The target is a peptidoglycan binding-like domain-containing protein from Brasilonema.

Target sequence: MTDSLVASATPLSVGTTLAAASTQSAVKVDFIGLNSSLNTKAEVKAIQEALNKVATKAGFKAIQVDGVFGPNTEKAVKKFQEHKGLLSDGKVGKRTVTALEISWKSLPKLAQALGIPSNVA

Starting minibinder sequence: SSYYISRKDLRRVVRFLLRKLRKKGLPATERNVNAAFMKNQSELKRIFSKYRIEGITEDNLADALAEVLRQ

In silico complex, binder last:
Amino acid sequence: MTDSLVASATPLSVGTTLAAASTQSAVKVDFIGLNSSLNTKAEVKAIQEALNKVATKAGFKAIQVDGVFGPNTEKAVKKFQEHKGLLSDGKVGKRTVTALEISWKSLPKLAQALGIPSNVA
Amino acid sequence: SSYYISRKDLRRVVRFLLRKLRKKGLPATERNVNAAFMKNQSELKRIFSKYRIEGITEDNLADALAEVLRQ
């Protein structure tokens, strides 16, 4: 796996060239979800609130807005994703945020991890 | 969850799913690829084990599909 050295080579290549996706041999995996290190209380709450706004239409019960991404939140994300024809992986990334119509201003840590430009907000 | 998945592995998964769609005469849309992913979990789990693949998400699968279709 020679590509992991480029992406994770802290001693030699702090400035790994992240040019257009065509030059990168590996893709960073970032999401808000079960056991994700990106979870923050504020951003998980924003996702839970957005899920509850669409719960009836997407066919799941409203969930507690507690800022903890647990199994109930994962299940709600999966049901929402299924309703939208997205991959039902229970992981909140760019497409799920867009489908939930959450402002990226509400998800600054996820946006930064995903490389969302400031002009997309 | 700070880890990476190779483009080669993503293309492998996408090509498997496209093969399933071709056999059923279904168009190569994100919706159909996502459905095929969910319907073929047993075979996908064998592929994931064989090639040690982790980290498939809706975003990277969709992006990889777009890349494969442009070729």
């Amino acid at each position: 796996m020679t590509d992991s050295l480029v992406a994770s080579a802290t001693p030699l290549s702090v400035g790994t060239t992240l040019a257009a996706a065509s030059t990168q041999s590996a893709v960073k995996v970032d999401f808000i979800g079960l056991n994700s290190s990106l979870n923050t209380k504020a951003e998980v709450k924003a996702i839970q609130e957005a899920l509850n706004k669409v719960a009836t239409k997407a066919g799941f019960k409203a969930i507690q807005v507690d800022g903890v991404f647990g199994p109930n939140t994962e299940k709600a994300v999966k049901k929402f994703q299924e309703h939208k024809g997205l991959l039902s992986d229970g992981k909140v990334g760019k497409r799920t945020v867009t489908a939930l119509e959450i402002s990226w201003k509400s998800l600054p840590k996820l946006a930064q991890a995903l490389g969302i430009p400031s002009n997309v907000a | 969850s700070s880890y990476y998945i190779s483009r080669k592995d993503l293309r492998r998964v996408v090509r498997f799913l496209l093969r399933k769609l071709r056999k059923k005469g279904l168009p190569a849309t994100e919706r159909n690829v996502n459905a095929a992913f969910m319907k073929n979990q047993s075979e996908l789990k064998r592929i994931f084990s064989k090639y040690r693949i982790e980290g498939i998400t809706e975003d990277n699968l969709a992006d990889a599909l777009a890349e494969v279709l442009r070729q």

All structures and effects described here were computed, and none was measured by experiment.

We began with D59E, in the binder's third helix, and the calculation strongly disfavored it. D59 had rested against target G93 and K94, hydrogen-bonded to the backbone of K94 and R95, and formed a salt bridge with R95. Glutamate only grazed K94 and R95, and binder D63 lost its own bridge to R95. The charge was unchanged, so the extra methylene probably carried the carboxylate out of position. The starting design remained the reference, our best design so far and the base for each new substitution.

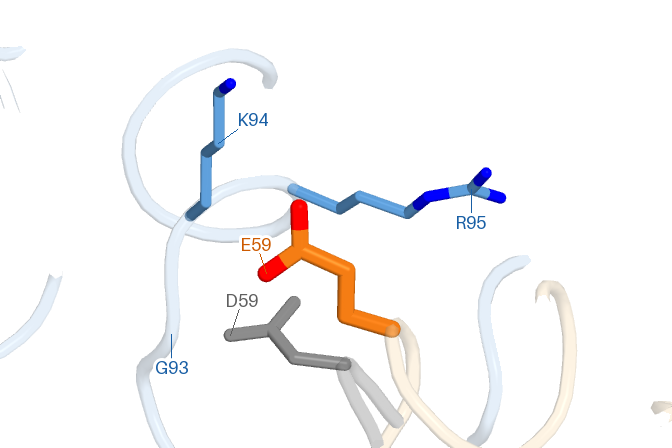
D59E beside target G93, K94 and R95, with the old side chain in gray, the new one in orange and target residues in blue. Each close-up shows one of several predicted models, with close polar atoms joined by dashes; the description keeps to bonds found in a majority of the models.

The second step, Y4L+R31A, came out behind in the prediction. On the binder's strand, Y4 had lain across target A26, V27 and K28, and leucine kept A26 and K28 but lost V27. In the second helix, R31 had brushed target K84 and G85, while alanine brushed only G85. Both substitutions trimmed the contact surface, and either could have been responsible.

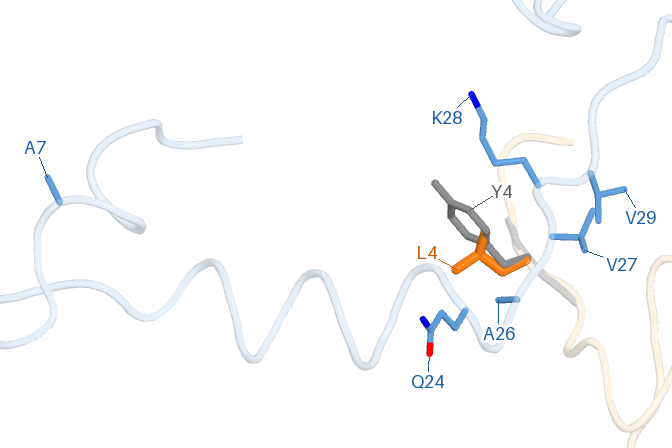
Y4L and the target strand around A26, V27 and K28.

E30W+D59V underperformed badly in silico, with no reliable placement of the binder. E30, in the second helix, and D59 had both formed salt bridges with target R95. Hydrophobic side chains could replace neither those bridges nor the carboxylate's hydrogen bonds, which plausibly explained the loss.

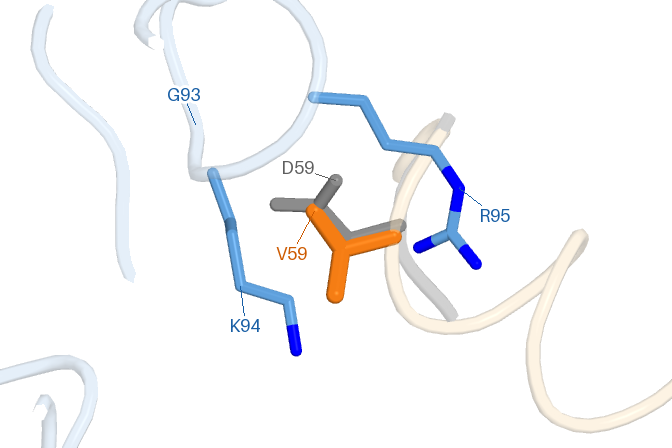
D59V laid onto the earlier pose, near target G93, K94 and R95.

Next came R31N+E58R, which fell far behind in the prediction and gave no trustworthy binding mode. E58, in the binder's third helix, had touched target L87, R95 and T96 and hydrogen-bonded to T96 and D89. An arginine there may have been too long, or repelled by R95, although its effect could not be separated from that of R31N.

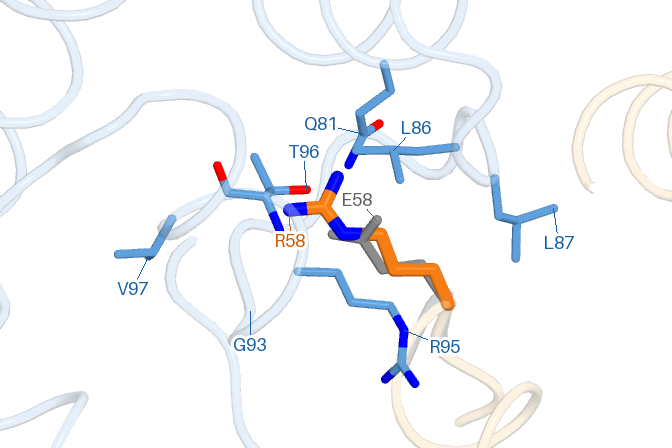
E58R overlaid on the earlier pose, among target residues including L87, R95 and T96.

G55S, in a binder loop, left the prediction essentially level. Glycine had just reached target V29, and serine also lightly touched F31 and K91. The binder shifted, bringing its M38 against target L87 and its T57 against target F31. Binder E58 gained a hydrogen bond to the L87 backbone, while bonds to target G85, D89 and R95 were lost. Gains and losses apparently canceled, and the reference kept its glycine.

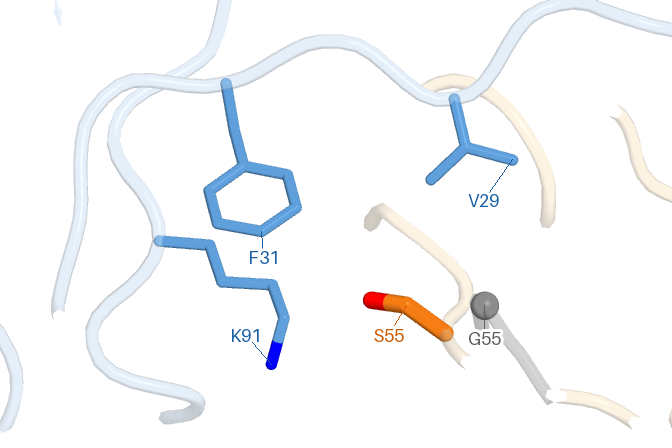
G55S with target V29, F31 and K91.

The calculation heavily disfavored I5L+G55E and could not settle on a pose. Binder I5 had paired backbone to backbone with target V27 and leaned on V29, the residue that G55 also approached. Leucine is less suited to a strand than the beta-branched isoleucine, and glutamate put a charge near a hydrophobic side chain, so both were possible causes.

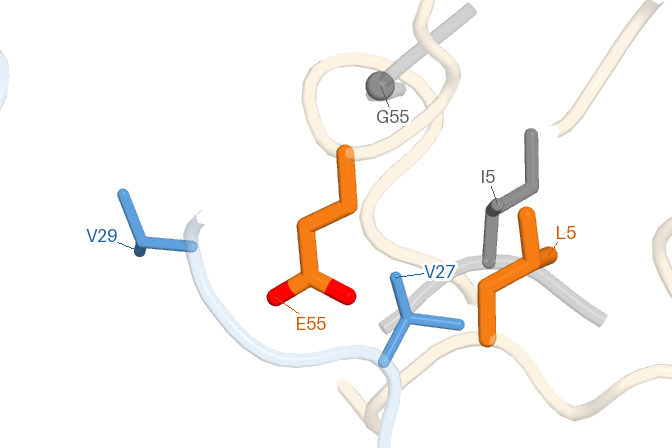
I5L+G55E near target V27 and V29.

With I5S+E58N, the design performed about as well as the reference in silico and was not retained. Serine made no lasting contact, binder Y3 lost its backbone bond to target V29, and Y4 left A26 and K28. Asparagine, however, sat against target L86 and L87, hydrogen-bonded to the L87 backbone and kept the backbone bond to D89. A better fit at position 58 may have offset the loosened strand.

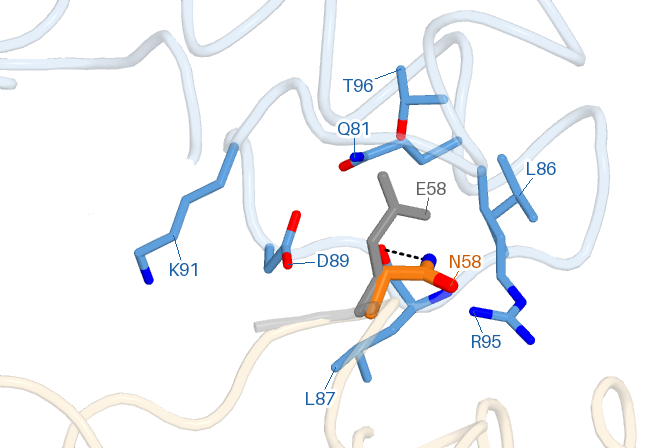
E58N in the target region around L86, L87, D89 and R95.

M38L, in the binder's second helix, was disfavored by the calculation. Methionine had skimmed target L87 and S88, whereas leucine met E82. Binder I56 and E58 gained hydrogen bonds to target K91 and G93, so the contacts offered no clear explanation for the decline.

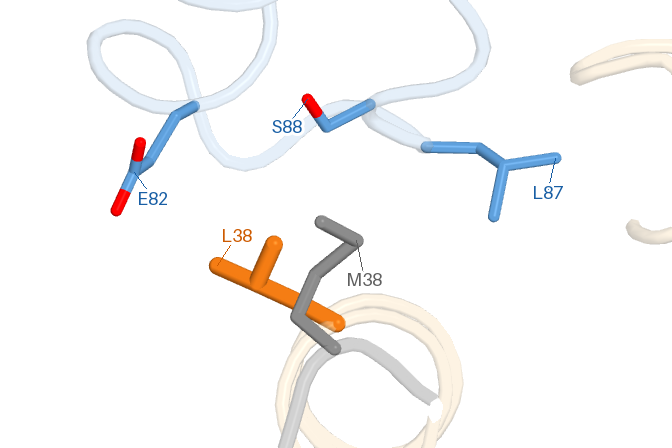
M38L with target E82, L87 and S88.

D59G came out far behind in the prediction, without a dependable pose. Glycine removed the carboxylate that had engaged target K94 and R95, and it may also have weakened the binder's third helix.

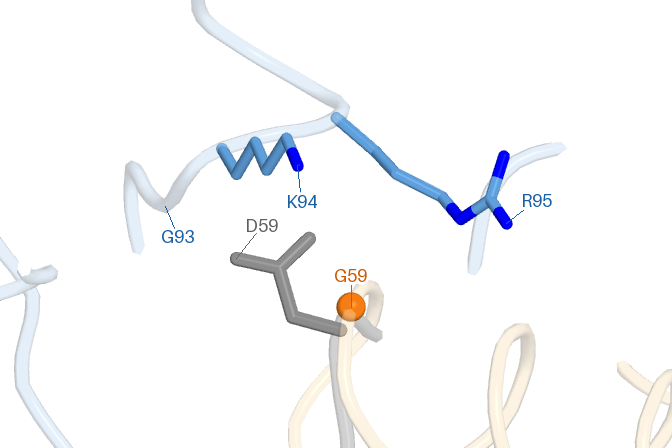
D59G beside target G93, K94 and R95.

D59M likewise underperformed by a wide margin in silico, and its placement was uncertain. Methionine suits a helix and offers ample surface, but it cannot stand in for a carboxylate at the K94 and R95 backbone of the target. Taken with glutamate and glycine, it suggested that this site needed both the chemistry and the short reach of aspartate.

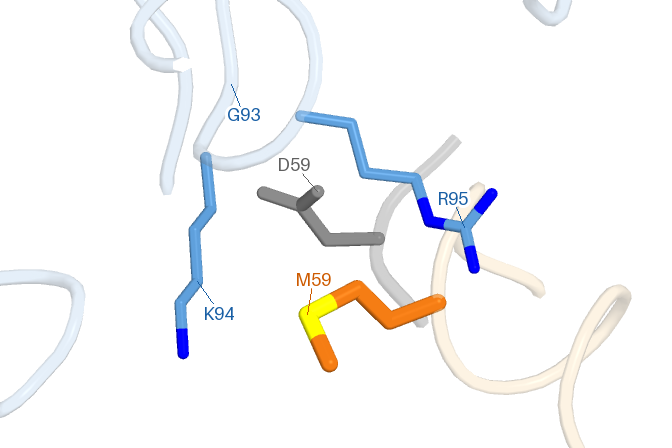
D59M beside target G93, K94 and R95.

The next step, I5V+F37Y, was favored by the calculation and became the reference. Valine preserved the backbone pairing with target V27 and the contact with V29. In the second helix, tyrosine lay against target L87 as phenylalanine had. One position thus stayed beta-branched and the other aromatic. The unchanged partners did not explain the gain, and neither substitution could be credited alone.

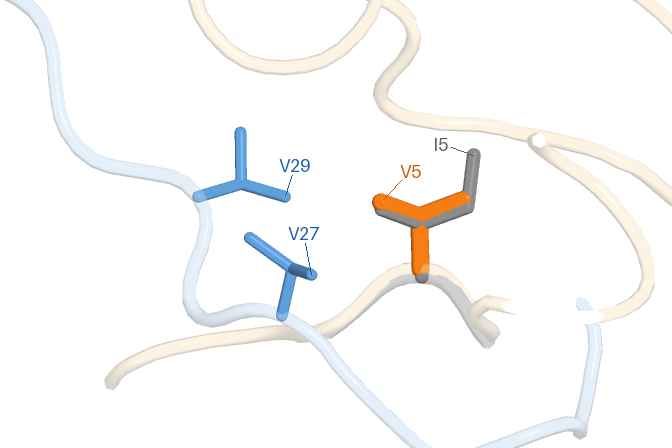
I5V with target V27 and V29, the old binder laid onto the new pose.

On this new reference, G55E alone was sharply disfavored by the calculation, again with no credible pose. Glutamate was therefore enough to disrupt the model without I5L. Since serine had been tolerated, the loop beside target V29 seemed able to take a small side chain but not a long, charged one.

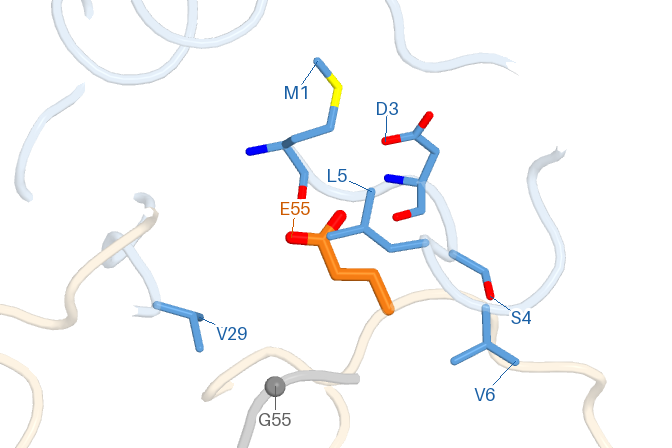
G55E laid onto the earlier pose, near target V29 and N-terminal residues including D3 and L5.

R31W finished far behind the reference in the prediction. Binder R31 had only skirted target K84 and G85, and tryptophan pressed against both. The added contact did not account for the result, though a rigid ring may have suited this polar edge less well than a flexible, charged chain.

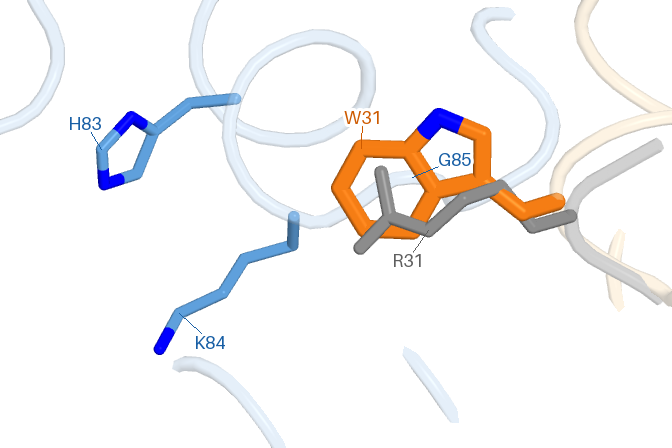
R31W against target H83, K84 and G85.

R31Y also underperformed in silico, though less severely. Tyrosine rested on target G85. Binder E58 moved from target L86 and L87 toward T96, while binder L61 gained contact with L87. Neither aromatic residue had matched arginine, despite lying closer to the target.

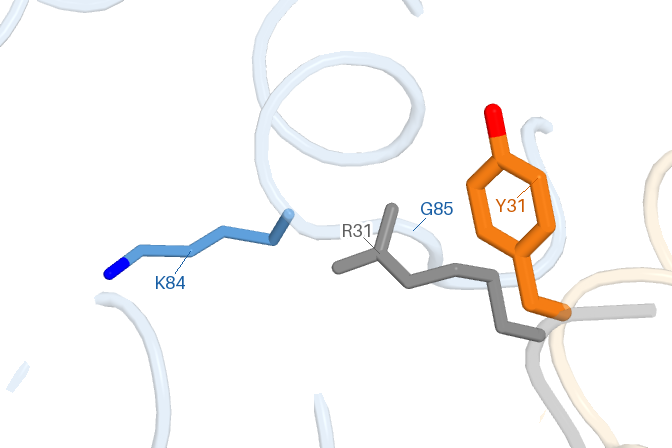
R31Y near target K84 and G85.

Then came E58D, which outperformed the reference in silico and replaced it. Glutamate had contacted target L86, L87 and R95 and hydrogen-bonded to D89 and T96. Aspartate gave up T96 but kept L86, L87 and the backbone bond to D89, and it added a hydrogen bond to the L87 backbone and a salt bridge with R95. Binder L61 also settled against L87, while D59 and D63 lost their bridges to R95. Asparagine had made the same bond to L87, so a short polar side chain appeared to fit this site, with aspartate also supplying a charge opposite R95.

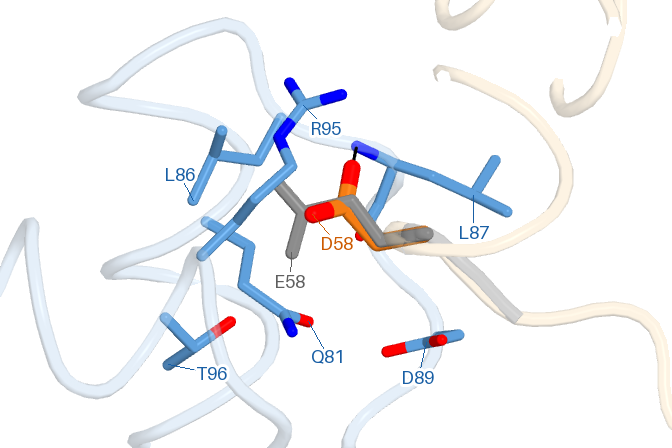
E58D among target L86, L87, D89, R95 and T96.

V5R+R31T, built on that design, was strongly disfavored by the calculation and yielded no reliable complex. Arginine put a long, charged chain where binder V5 had met target V29, and threonine replaced the arginine that now lay against target G85. Either change might have unsettled the interface.

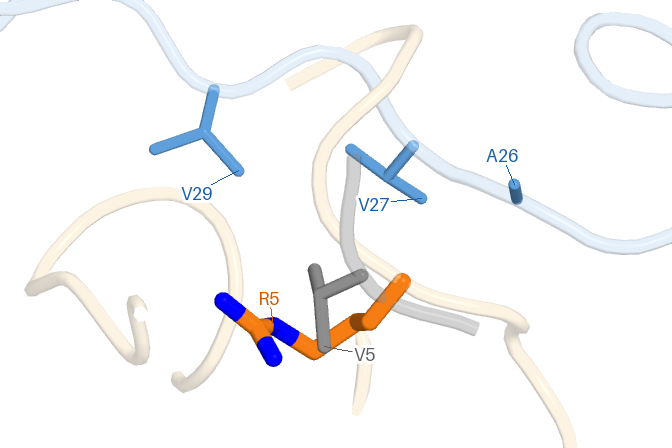
V5R superimposed on the earlier pose, beside target A26, V27 and V29.

E30D made no appreciable difference to the prediction, and the reference kept E30. Aspartate maintained the salt bridge with target R95. Elsewhere, binder S1 gained a backbone hydrogen bond to target S36, and binder L61 left L87. Unlike position 59, this site seemed to accept an acid of either length.

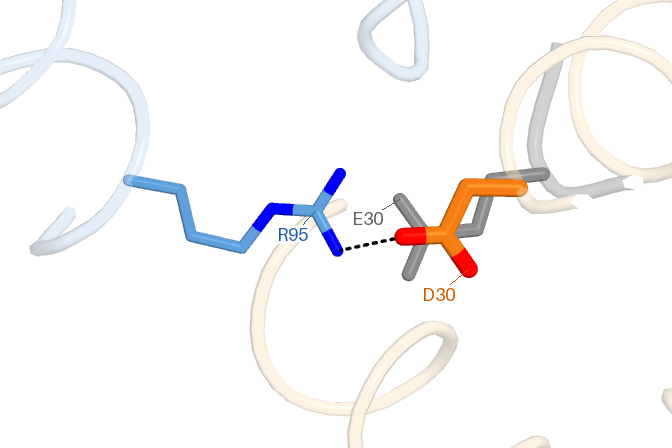
D30 and the original E30 opposite target R95, showing the E30D substitution.

Y3T+D59R trailed far behind in the prediction, with no convincing pose. Binder Y3 had bonded to target V29 through its backbone, which threonine could in principle still do. Arginine at 59 removed the carboxylate and brought positive charge toward target K94 and R95. The earlier results at 59 made it the likelier cause, though this step did not isolate it.

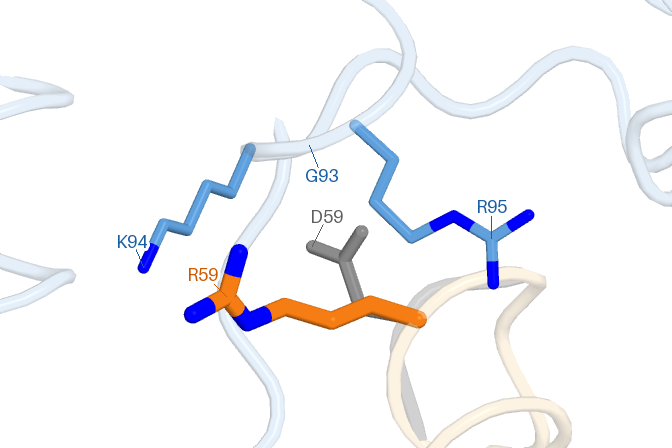
D59R laid onto the earlier pose, facing target G93, K94 and R95.

G55I+T57Y underperformed severely in silico. Both binder loop residues had touched the target only lightly. Isoleucine now pressed on target V29, F31 and K91, while tyrosine met V29 and K91 and hydrogen-bonded to the D30 backbone. These new contacts did not explain the loss, although two bulky residues may have strained the loop.

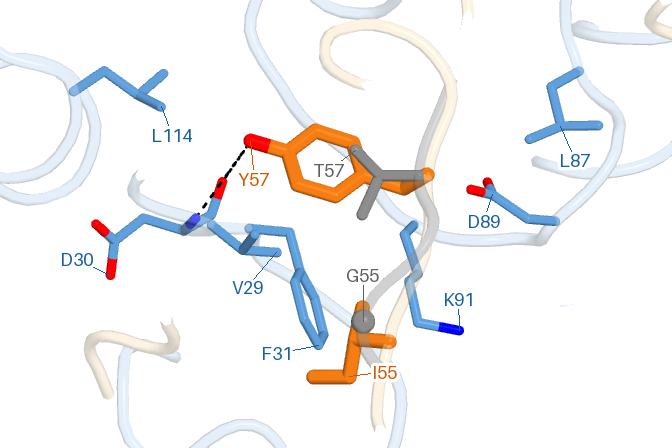
G55I+T57Y among target residues including V29, D30, F31 and K91.

The best design overall carried I5V+F37Y+E58D. It came out far ahead of the starting design in the prediction, with a confidently modelled interface.

Final sequence: SSYYVSRKDLRRVVRFLLRKLRKKGLPATERNVNAAYMKNQSELKRIFSKYRIEGITDDNLADALAEVLRQ

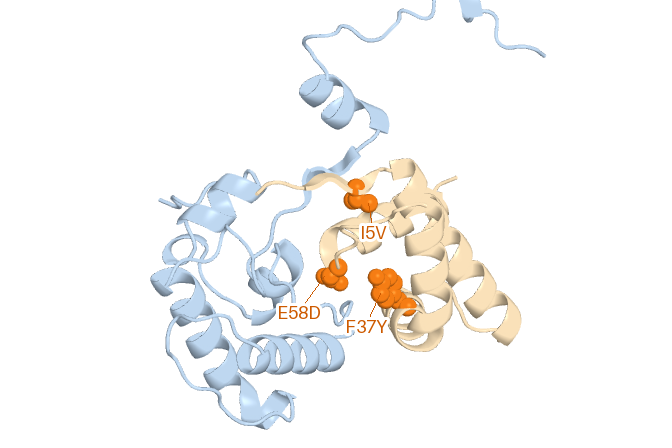
The final complex, with the target in pale blue, the binder in pale orange and the side chains that differ from the start as orange spheres.

So what did this target want? The predictions favored a binder that paired with the target backbone from S25 to V29 through Y3, V5 and R7, with Y4 over target A26 and K28 and L10 against V27. A beta-branched hydrophobic residue suited position 5. Around target L87, they favored an aromatic side chain at binder position 37, supported by L61, with N34 bonding to the backbone of target G85 and methionine rather than leucine at 38.

Near target R95, the predictions favored acids: either length at binder position 30, aspartate over glutamate at 58, and aspartate alone among the residues tried at 59, where it bonded to the backbone of K94 and R95. They argued against replacing D59, against aromatic rings in place of R31, and against long or bulky side chains in the loop around G55, even when the extra bulk added contact.